Designing a nanobody against a bacterial purine nucleoside phosphorylase

The nanobody covered a patch of loops and helices on a bacterial purine nucleoside phosphorylase, where acidic and basic side chains sat among aromatic rings and small hydrophobic surfaces. All the structures and binding effects described here came from computation, not from laboratory measurement.

Target sequence: MSRPLSPAARAPRHRGARALFTGRDGGVSTGDHASLNLARHVGDDEAAVERNRALLAVEMGAPLVFVDQVHSADVHVLPSSGEVPVLTADALVTDRRDVALAIMVADCLPVLLSDPEAGVVAVAHAGRQGLLGGVLQNTVQAMQGRGARPERLEVSIGPSICGACYEVPESMREETAAQLPAARATTSWGTPALDLRAGAVAVLDAAGVPREAIAAEAPCTLEDERFFSYRRSSRTGRFAGVLRRE

Starting nanobody: EVQLQASGGGFVQPGGSLRLSCAASGYLSSYITMGWFRQAPGKEREFVSAILLLRSGNTYYADSVKGRFTISRDNSKNTVYLQMNSLRAEDTATYYCAPSNLDDSGPDERLYDYWGQGTQVTVSS

Predicted starting complex, target first:
């Protein structure tokens, strides 16, 4: 009965893994959450969210693993086997083949990372706070603890709010840019902004990931209605970056 | 350091209206969101409304208050307001305002930094 989900945005090939970014379509949610909402805490019908997650699990060929995301820099490294508890964290790392890692967003960066030689996969939620707090550095470090090496990583940064749209207060831009100059931006209408993707690329480069291994071109979630965006709507769903070792 | 003072509470009959104020003193430049939460006796604190401190001024509401409550801010002052109309007995609570440095903190109270004393709203027949 289920049809394969078409990815709303391509992830570049993650060798030895299945990767995709979801969008709004392909689920059973209605109204403000139409239709493939994956988040439980946004006011959607619980049964619809369960159905949507089941559809995505079928597409990935494995059960999904989520974390309770709080904009932290914390990373959950999965146990080597068995059930995975839901922890409060903003990134997941595993070498298991029997689960698919999922990270939910609506404007923040969904980041997929893999080392095809070591067989380690990870997903990370990088908003402004998590990015500045080191979530990507911590994710790379956790992957190294499982045998990965930064120079071998393949990275995809998925649909997210772009630097031309991500308006922030001027003081917040200046504070962020003092720590992470690459993130400094201006909106297309001339106000202070942040380019979180540019910031993430700079962080990963400094961590030893080759720039050519980082795919960072993706639709802007504010401008592209195929994706949920918190900045566009006061009530909305979440989509995900998903990565499974095969 | 930011200090927040919620005020404007009181006693009101069902169907009535109140306007709460959240006045900020000190340094707000690192914050992008102001939120209202409420807590009734014996209940957990719950989200009411939030507003972005940007020109766009995006607003967010809990389902239980949408259409009855309006959040706004005074561009000339460091003050956020909550206009509460069509009040019901279940709106009785202490109301708190709090800032967040996250634009998507929404209903997650863990993502708000500082809490003032709050102001009591009592809706009784």
């Amino acid at each position: 009965m289920s049809r394969p989900l078409s990815p709303a945005a391509r992830a570049p090939r993650h060798r030895g893994a299945r990767a995709l970014f979801t969008g709004r379509d392909g689920g059973v949610s209605t109204g403000d959450h139409a239709s493939l909402n994956l988040a439980r805490h946004v006011g959607d019908d619980e049964a619809a969210v369960e159905r949507n997650r089941a559809l995505l699990a079928v597409e990935m060929g494995a059960p999904l693993v989520f974390v309770d995301q709080v904009h932290s820099a914390d990373v959950h490294v999965l146990p080597s086997s068995g059930e995975v508890p839901v922890l409060t964290a903003d990134a997941l790392v595993t070498d298991r083949r029997d689960v698919a890692l999922a990270i939910m967003v609506a404007d923040c960066l969904p980041v997929l990372l893999s080392d095809p030689e070591a067989g380690v996969v990870a997903v990370a939620h990088a908003g402004r706070q998590g990015l500045l707090g080191g979530v990507l550095q911590n994710t790379v470090q956790a992957m190294q603890g499982r045998g990965a090496r930064p120079e071998r990583l393949e990275v995809s940064i998925g649909p997210s709010i772009c630097g031309a749209c991500y308006e922030v207060p001027e003081s917040m831009r200046e504070e962020t840019a003092a720590q992470l100059p690459a993130a400094r931006a201006t909106t297309s209408w001339g106000t202070p902004a942040l380019d979180l993707r540019a910031g993430a690329v700079a962080v990963l480069d400094a961590a030893g990931v080759p720039r050519e291994a980082i795919a960072a071109e993706a639709p802007c979630t504010l401008e592209d209605e195929r994706f949920f965006s918190y900045r566009r709507s006061s009530r909305t769903g979440r989509f995900a970056g998903v990565l499974r070792r095969e | 350091e930011v200090q927040l003072q919620a005020s404007g509470g009181g006693f009101v009959q069902p169907g009535g209206s109140l306007r709460l104020s959240c006045a900020a003193s000190g340094y707000l430049s690192s914050y992008i969101t102001m939120g209202w939460f409420r807590q009734a006796p014996g209940k957990e604190r719950e989200f009411v409304s939030a507003i972005l401190l940007l020109r766009s001024g995006n607003t967010y509401y809990a389902d239980s208050v949408k259409g009855r409550f309006t959040i706004s801010r005074d561009n000339s002052k460091n003050t956020v307001y909550l206009q509460m109309n069509s009040l019901r007995a279940e709106d009785t609570a202490t109301y708190y305002c709090a800032p967040s440095n996250l634009d998507d903190s929404g209903p997650d109270e863990r993502l708000y930094d500082y809490w003032g004393q709050g102001t009591q709203v009592t809706v009784s027949s």

Residues are numbered sequentially along each chain, with no antibody numbering scheme. At the start, the binder's CDR1 lay against the target's P169 to E175. CDR2 and nearby framework residues met E167 to P169 and the stretch from Y230 to R235, while CDR3 reached D68, V70, H71, R128, Q129, Y166, Y230 and R231. Each mutant was made from the current lead, initially the starting nanobody, and compared with it. All substitutions were in the binder.

1. For D104→I, the predicted binding verdict was strongly unfavorable. This CDR3 aspartate had hydrogen-bonded to the target's H71 and rested against Y230. Isoleucine kept the ring contact but had no polar group to offer the histidine, and the binder's N101 also lost its hydrogen bond to the target's Q129. Hydrophobic contact alone appeared to be a poor replacement for the carboxylate, and the substitution was dropped.

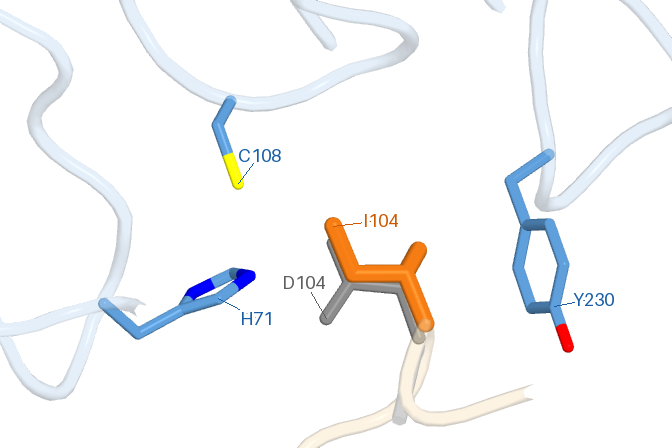
D104→I near the target's H71, C108 and Y230, with the old side chain in gray, the new one in orange and target residues in blue. The close-ups each come from a single predicted structure, whose polar contacts are dashed; the description keeps to bonds found in a majority of the models.

2. With N58→L, the binder was predicted to perform like the current lead. The CDR2 asparagine had made a hydrogen bond to the backbone of the target's R231, whereas leucine lay against Y230, R231 and S234. Broader nonpolar contact seemed to offset the lost bond without surpassing it, so the lead stayed as it was.

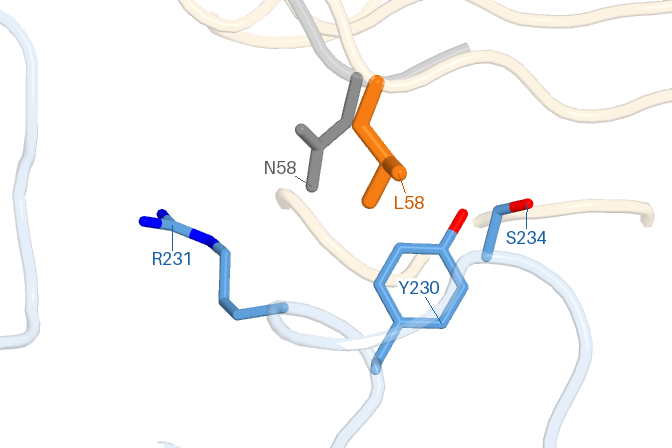
N58→L beside the target's Y230, R231 and S234.

3. The L102→N + D103→E mutant was expected to bind worse and was dropped. In CDR3, leucine 102 had leaned on the target's H71 and Q129, and asparagine formed hydrogen bonds to both but stayed snug only against H71. Glutamate 103 preserved the aspartate's hydrogen bond to the target's Y166 and salt bridge to R231, while losing close packing with that arginine. The binder's N101 again lost its bond to Q129. Looser packing may have outweighed the new polar contacts, though neither substitution could be blamed individually.

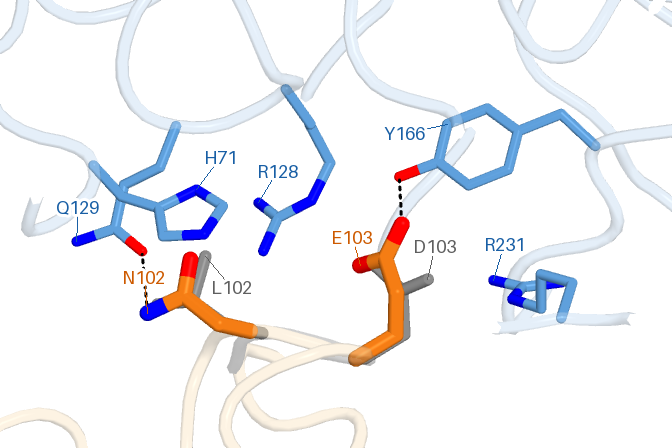
L102→N + D103→E among the target's H71, R128, Q129, Y166 and R231.

4. For T59→N + L102→Q, the computed verdict was neutral. Position 59 in CDR2 went from grazing the target's S234 to making a backbone hydrogen bond with it. Glutamine 102 retained leucine's packing with H71 and Q129 and added hydrogen bonds to both, and the binder's I32 picked up the target's V168. New hydrogen bonds also cost the polar groups their contact with water, which may explain the lack of gain. Neither substitution was kept.

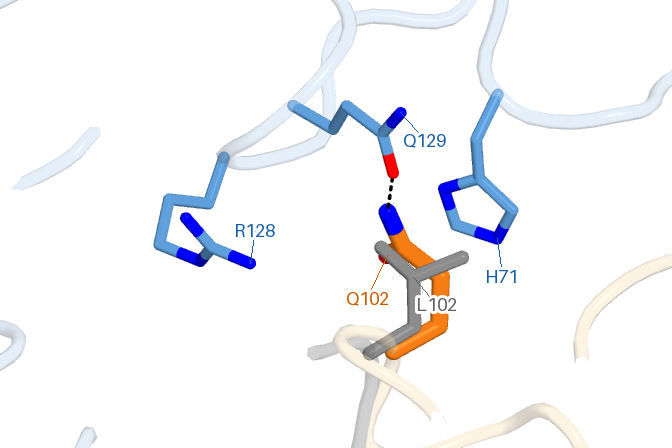
L102→Q with the target's H71, R128 and Q129.

5. With S30→N, modelled binding matched the current lead. Serine and asparagine at this CDR1 position each hydrogen-bonded to the target's E175. One small polar side chain apparently did the job of the other, and serine stayed.

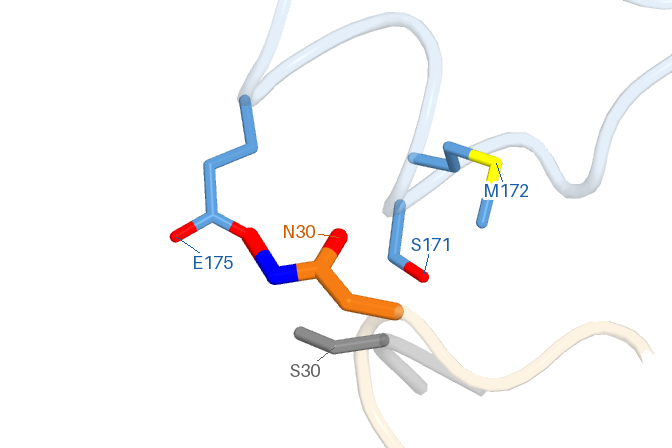
S30→N near the target's S171, M172 and E175.

6. The R110→V mutant was predicted to bind far worse and was discarded. The CDR3 arginine had formed a salt bridge with the target's D68. Valine, short and uncharged, made no consistent contact with the target, which suggested that the charge pair was an important anchor.

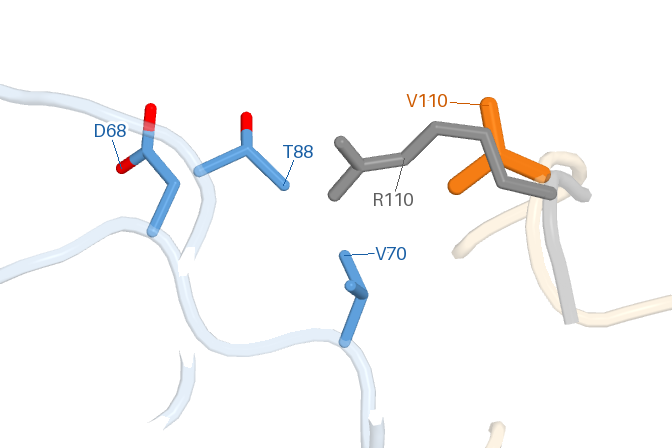
R110→V near the target's D68, V70 and T88.

7. For N101→R, the predicted verdict was favorable, and this mutant became the current lead. The CDR3 asparagine had made a backbone hydrogen bond to the target's R128 and a hydrogen bond to Q129. Arginine kept the first and gave up the second, although later models showed it lying against Q129. Its long side chain may have covered that surface better, but the contacts did not clearly explain the gain.

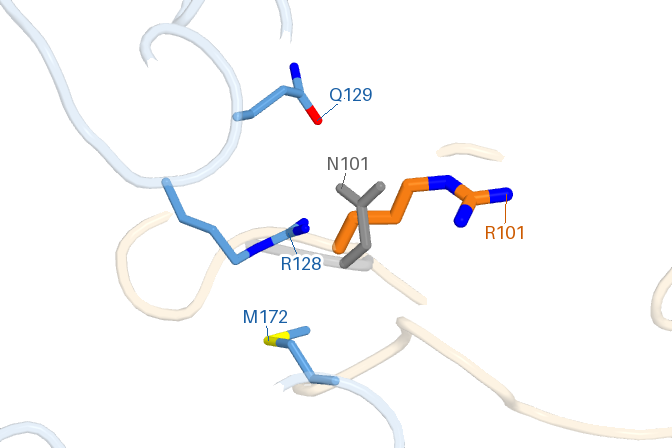
N101→R beside the target's R128, Q129 and M172.

8. With L52→A + D103→P, the binder was expected to underperform the current lead. Shortening leucine 52 in CDR2 removed its contact with the target's R231. Proline 103 only brushed Y166 and Y230, losing the aspartate's hydrogen bond to Y166 and salt bridge to R231. Elsewhere, the binder's S30 lost its bond to E175, and L54 let go of E167. Its Y60 traded Y230 for a hydrogen bond to the backbone of V42, and its K66 came near the like-charged R235. Stripping partners from R231 was a plausible cause, but the two substitutions could not be separated, and both were dropped.

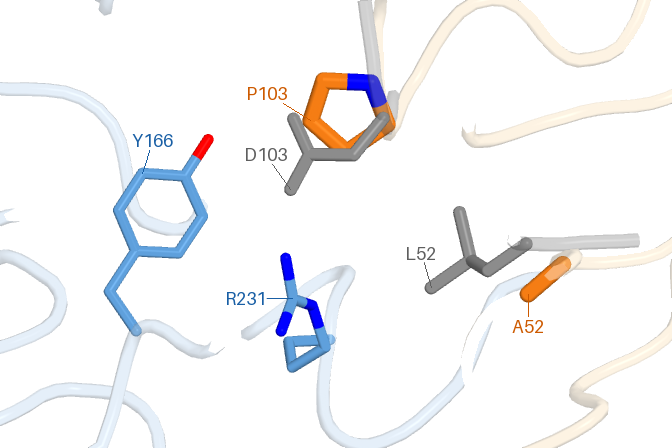
L52→A + D103→P with the target's Y166 and R231.

9. The S30→R + L111→F mutant brought neither gain nor loss in predicted binding. Arginine 30 replaced serine's hydrogen bond to the target's E175 with a salt bridge and close packing. Phenylalanine 111 in CDR3 sat against the target's V70, as leucine had. The binder's K66 again approached R235, which could have offset some benefit. The lead was unchanged.

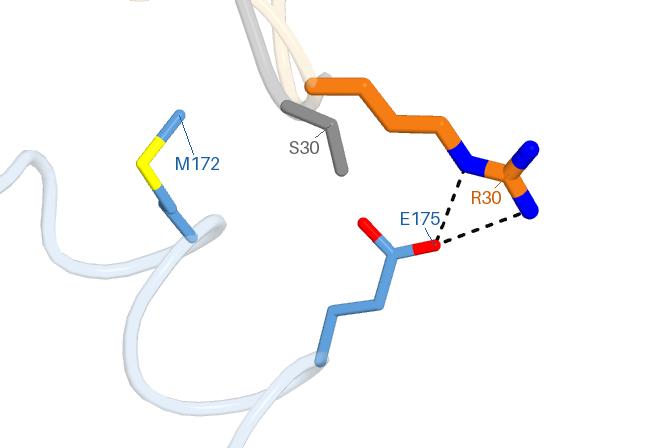
S30→R near the target's M172 and E175.

10. For L102→V, the computed verdict was favorable, and valine joined R101 in the current lead. It touched the target's H71 and Q129 just as leucine had, so the contact changes lay elsewhere. The binder's N58 gained a hydrogen bond to the backbone of Y230, and T59 made a backbone hydrogen bond to S234. Its Y60 exchanged Y230 for R235, while D103 lost its packing with R231. The smaller, beta-branched side chain may have let the binder settle into a better fit.

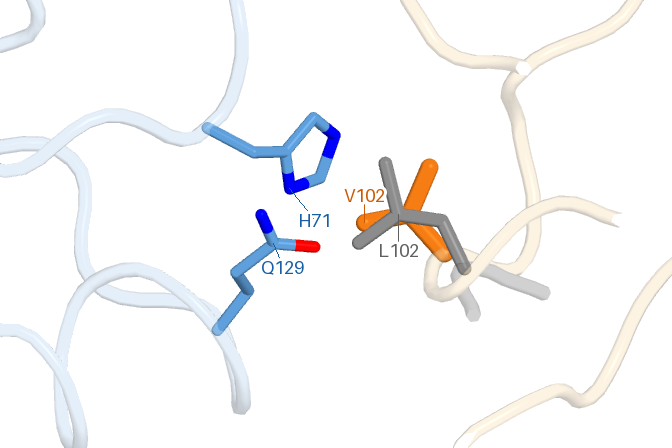
L102→V with the target's H71 and Q129.

11. With R101→K, the binder was predicted to perform on a par with the current lead. Lysine reproduced arginine's backbone hydrogen bond to the target's R128 and its contact with Q129. This suggested that a long, basic side chain sufficed, with no special need for the guanidinium group. Arginine was retained.

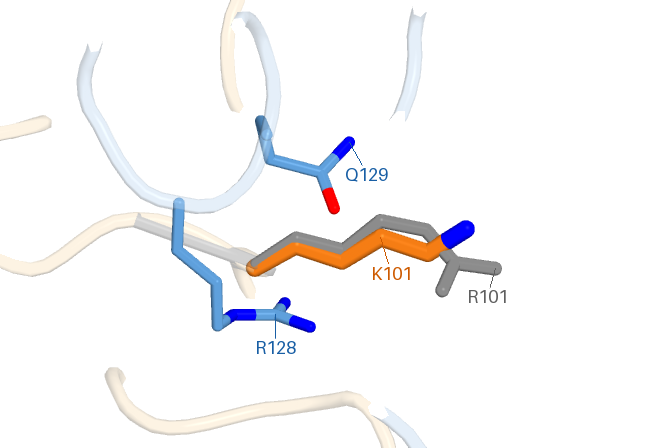
R101→K beside the target's R128 and Q129.

12. The L54→N mutant was expected to bind about as well as the current lead. The CDR2 leucine had covered the target's E167, V168 and P169. Asparagine lost P169 but hydrogen-bonded to E167, as did the binder's neighboring S56. Meanwhile, the binder's N58 and T59 lost their bonds to Y230 and S234, and Y60 returned from R235 to Y230. The gains and losses seemed to cancel, and leucine stayed.

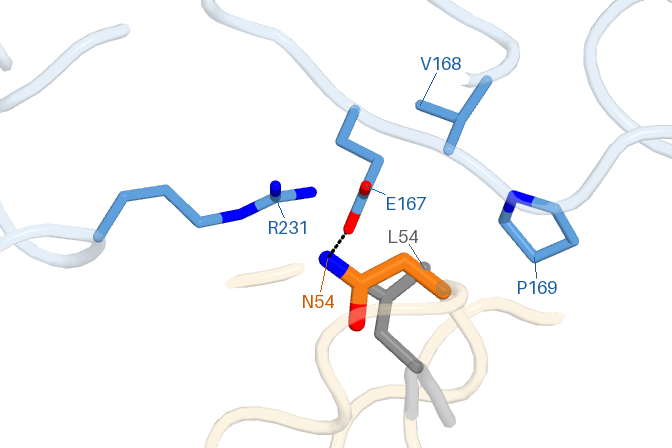
L54→N among the target's E167, V168, P169 and R231.

13. For S30→I + N58→L, the predicted verdict was favorable, and both entered the current lead. Isoleucine 30 gave up serine's bond to the target's E175 and made a backbone hydrogen bond to R128. The binder's Y27 took over E175, bonding to it and lying against it, while S29 nestled against S171. Leucine 58 exchanged hydrogen bonds to the backbones of Y230 and R231 for nonpolar contact with those residues and S234. N58→L alone had been neutral, which hinted at a role for the CDR1 rearrangement. That comparison used an earlier lead, however, so the credit belonged to the pair.

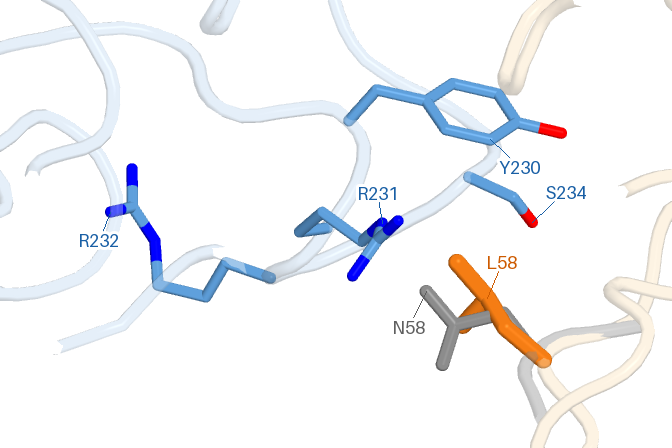
N58→L with the target's Y230, R231, R232 and S234.

14. With I32→A + R110→K, modelled binding fell far below the current lead, and both were dropped. Isoleucine 32 in CDR1 had covered the target's V168, P169 and M172, whereas alanine scarcely reached M172. Lysine 110 kept the salt bridge to D68 and added contact with V70. The binder's S29 gained a hydrogen bond to E175, but Y27 and D103 lost their packing with E175 and Y230, respectively. Uncovering the hydrophobic patch seemed the likelier cause, although lysine was never tested alone here.

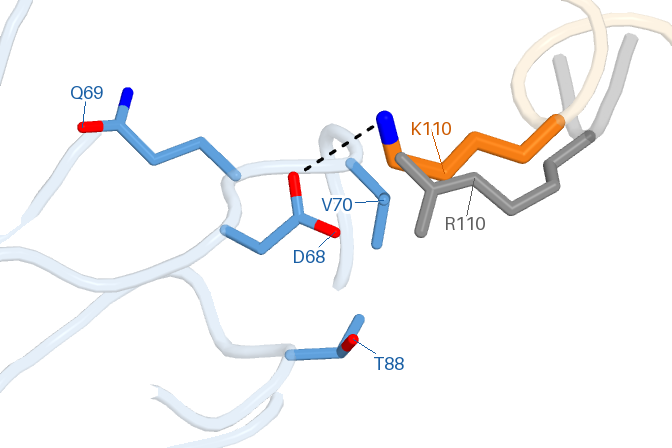
R110→K near the target's D68, Q69, V70 and T88.

15. The R110→P mutant was predicted to bind far worse and was set aside. Proline lost the salt bridge to the target's D68 and found no stable partner, and the binder shifted on the target. Its R55 and S56 formed hydrogen bonds with E167, and R55 touched T191, while Y27 and S29 lost their hold on E175 and S171. Proline may also have strained CDR3, but the result with valine pointed to the missing salt bridge as a shared cause.

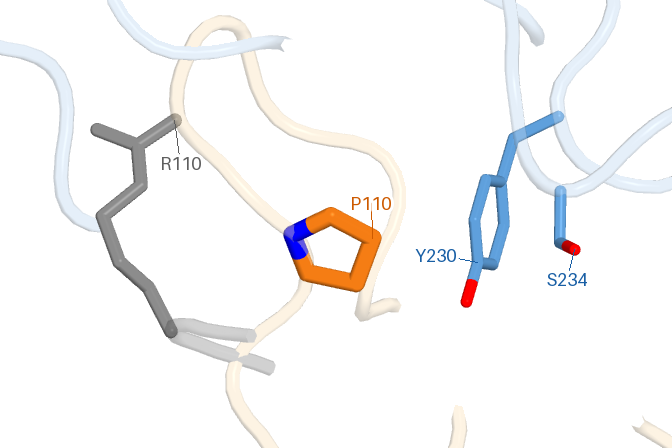
R110→P with the target's Y230 and S234, showing the old binder laid onto the new pose.

The best design overall was mutant 13, carrying S30→I + N58→L + N101→R + L102→V. It was predicted to bind far better than the starting nanobody, with a confidently modelled interface.

Final nanobody: EVQLQASGGGFVQPGGSLRLSCAASGYLSIYITMGWFRQAPGKEREFVSAILLLRSGLTYYADSVKGRFTISRDNSKNTVYLQMNSLRAEDTATYYCAPSRVDDSGPDERLYDYWGQGTQVTVSS

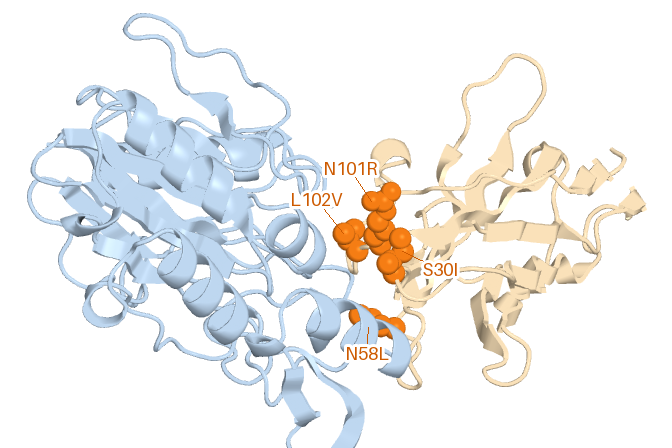
The final complex, with the target in pale blue, the binder in pale orange and side chains that differ from the start as orange spheres.

Against this target, the predictions favored a CDR3 anchored by charged and polar contacts. The clearest needs were arginine at binder position 110, facing the target's D68, and aspartate at 104, which bonded to H71 and in the final model also paired with R238. Aspartate 103 served the target's Y166 and R231, though it was only ever replaced alongside another residue. Position 101 favored a long basic side chain, and 102 a compact valine.

Around those anchors, the predictions favored hydrophobic cover: the binder's I32 over V168, P169 and M172, its L52 against R231, and the combination of I30 and L58. Position 54 accepted either leucine or asparagine, and extra hydrogen bonds or salt bridges did not reliably help. The changes to avoid were nonpolar replacements at 104 or 110 and, less certainly, alanine at 32 or 52 and proline at 103.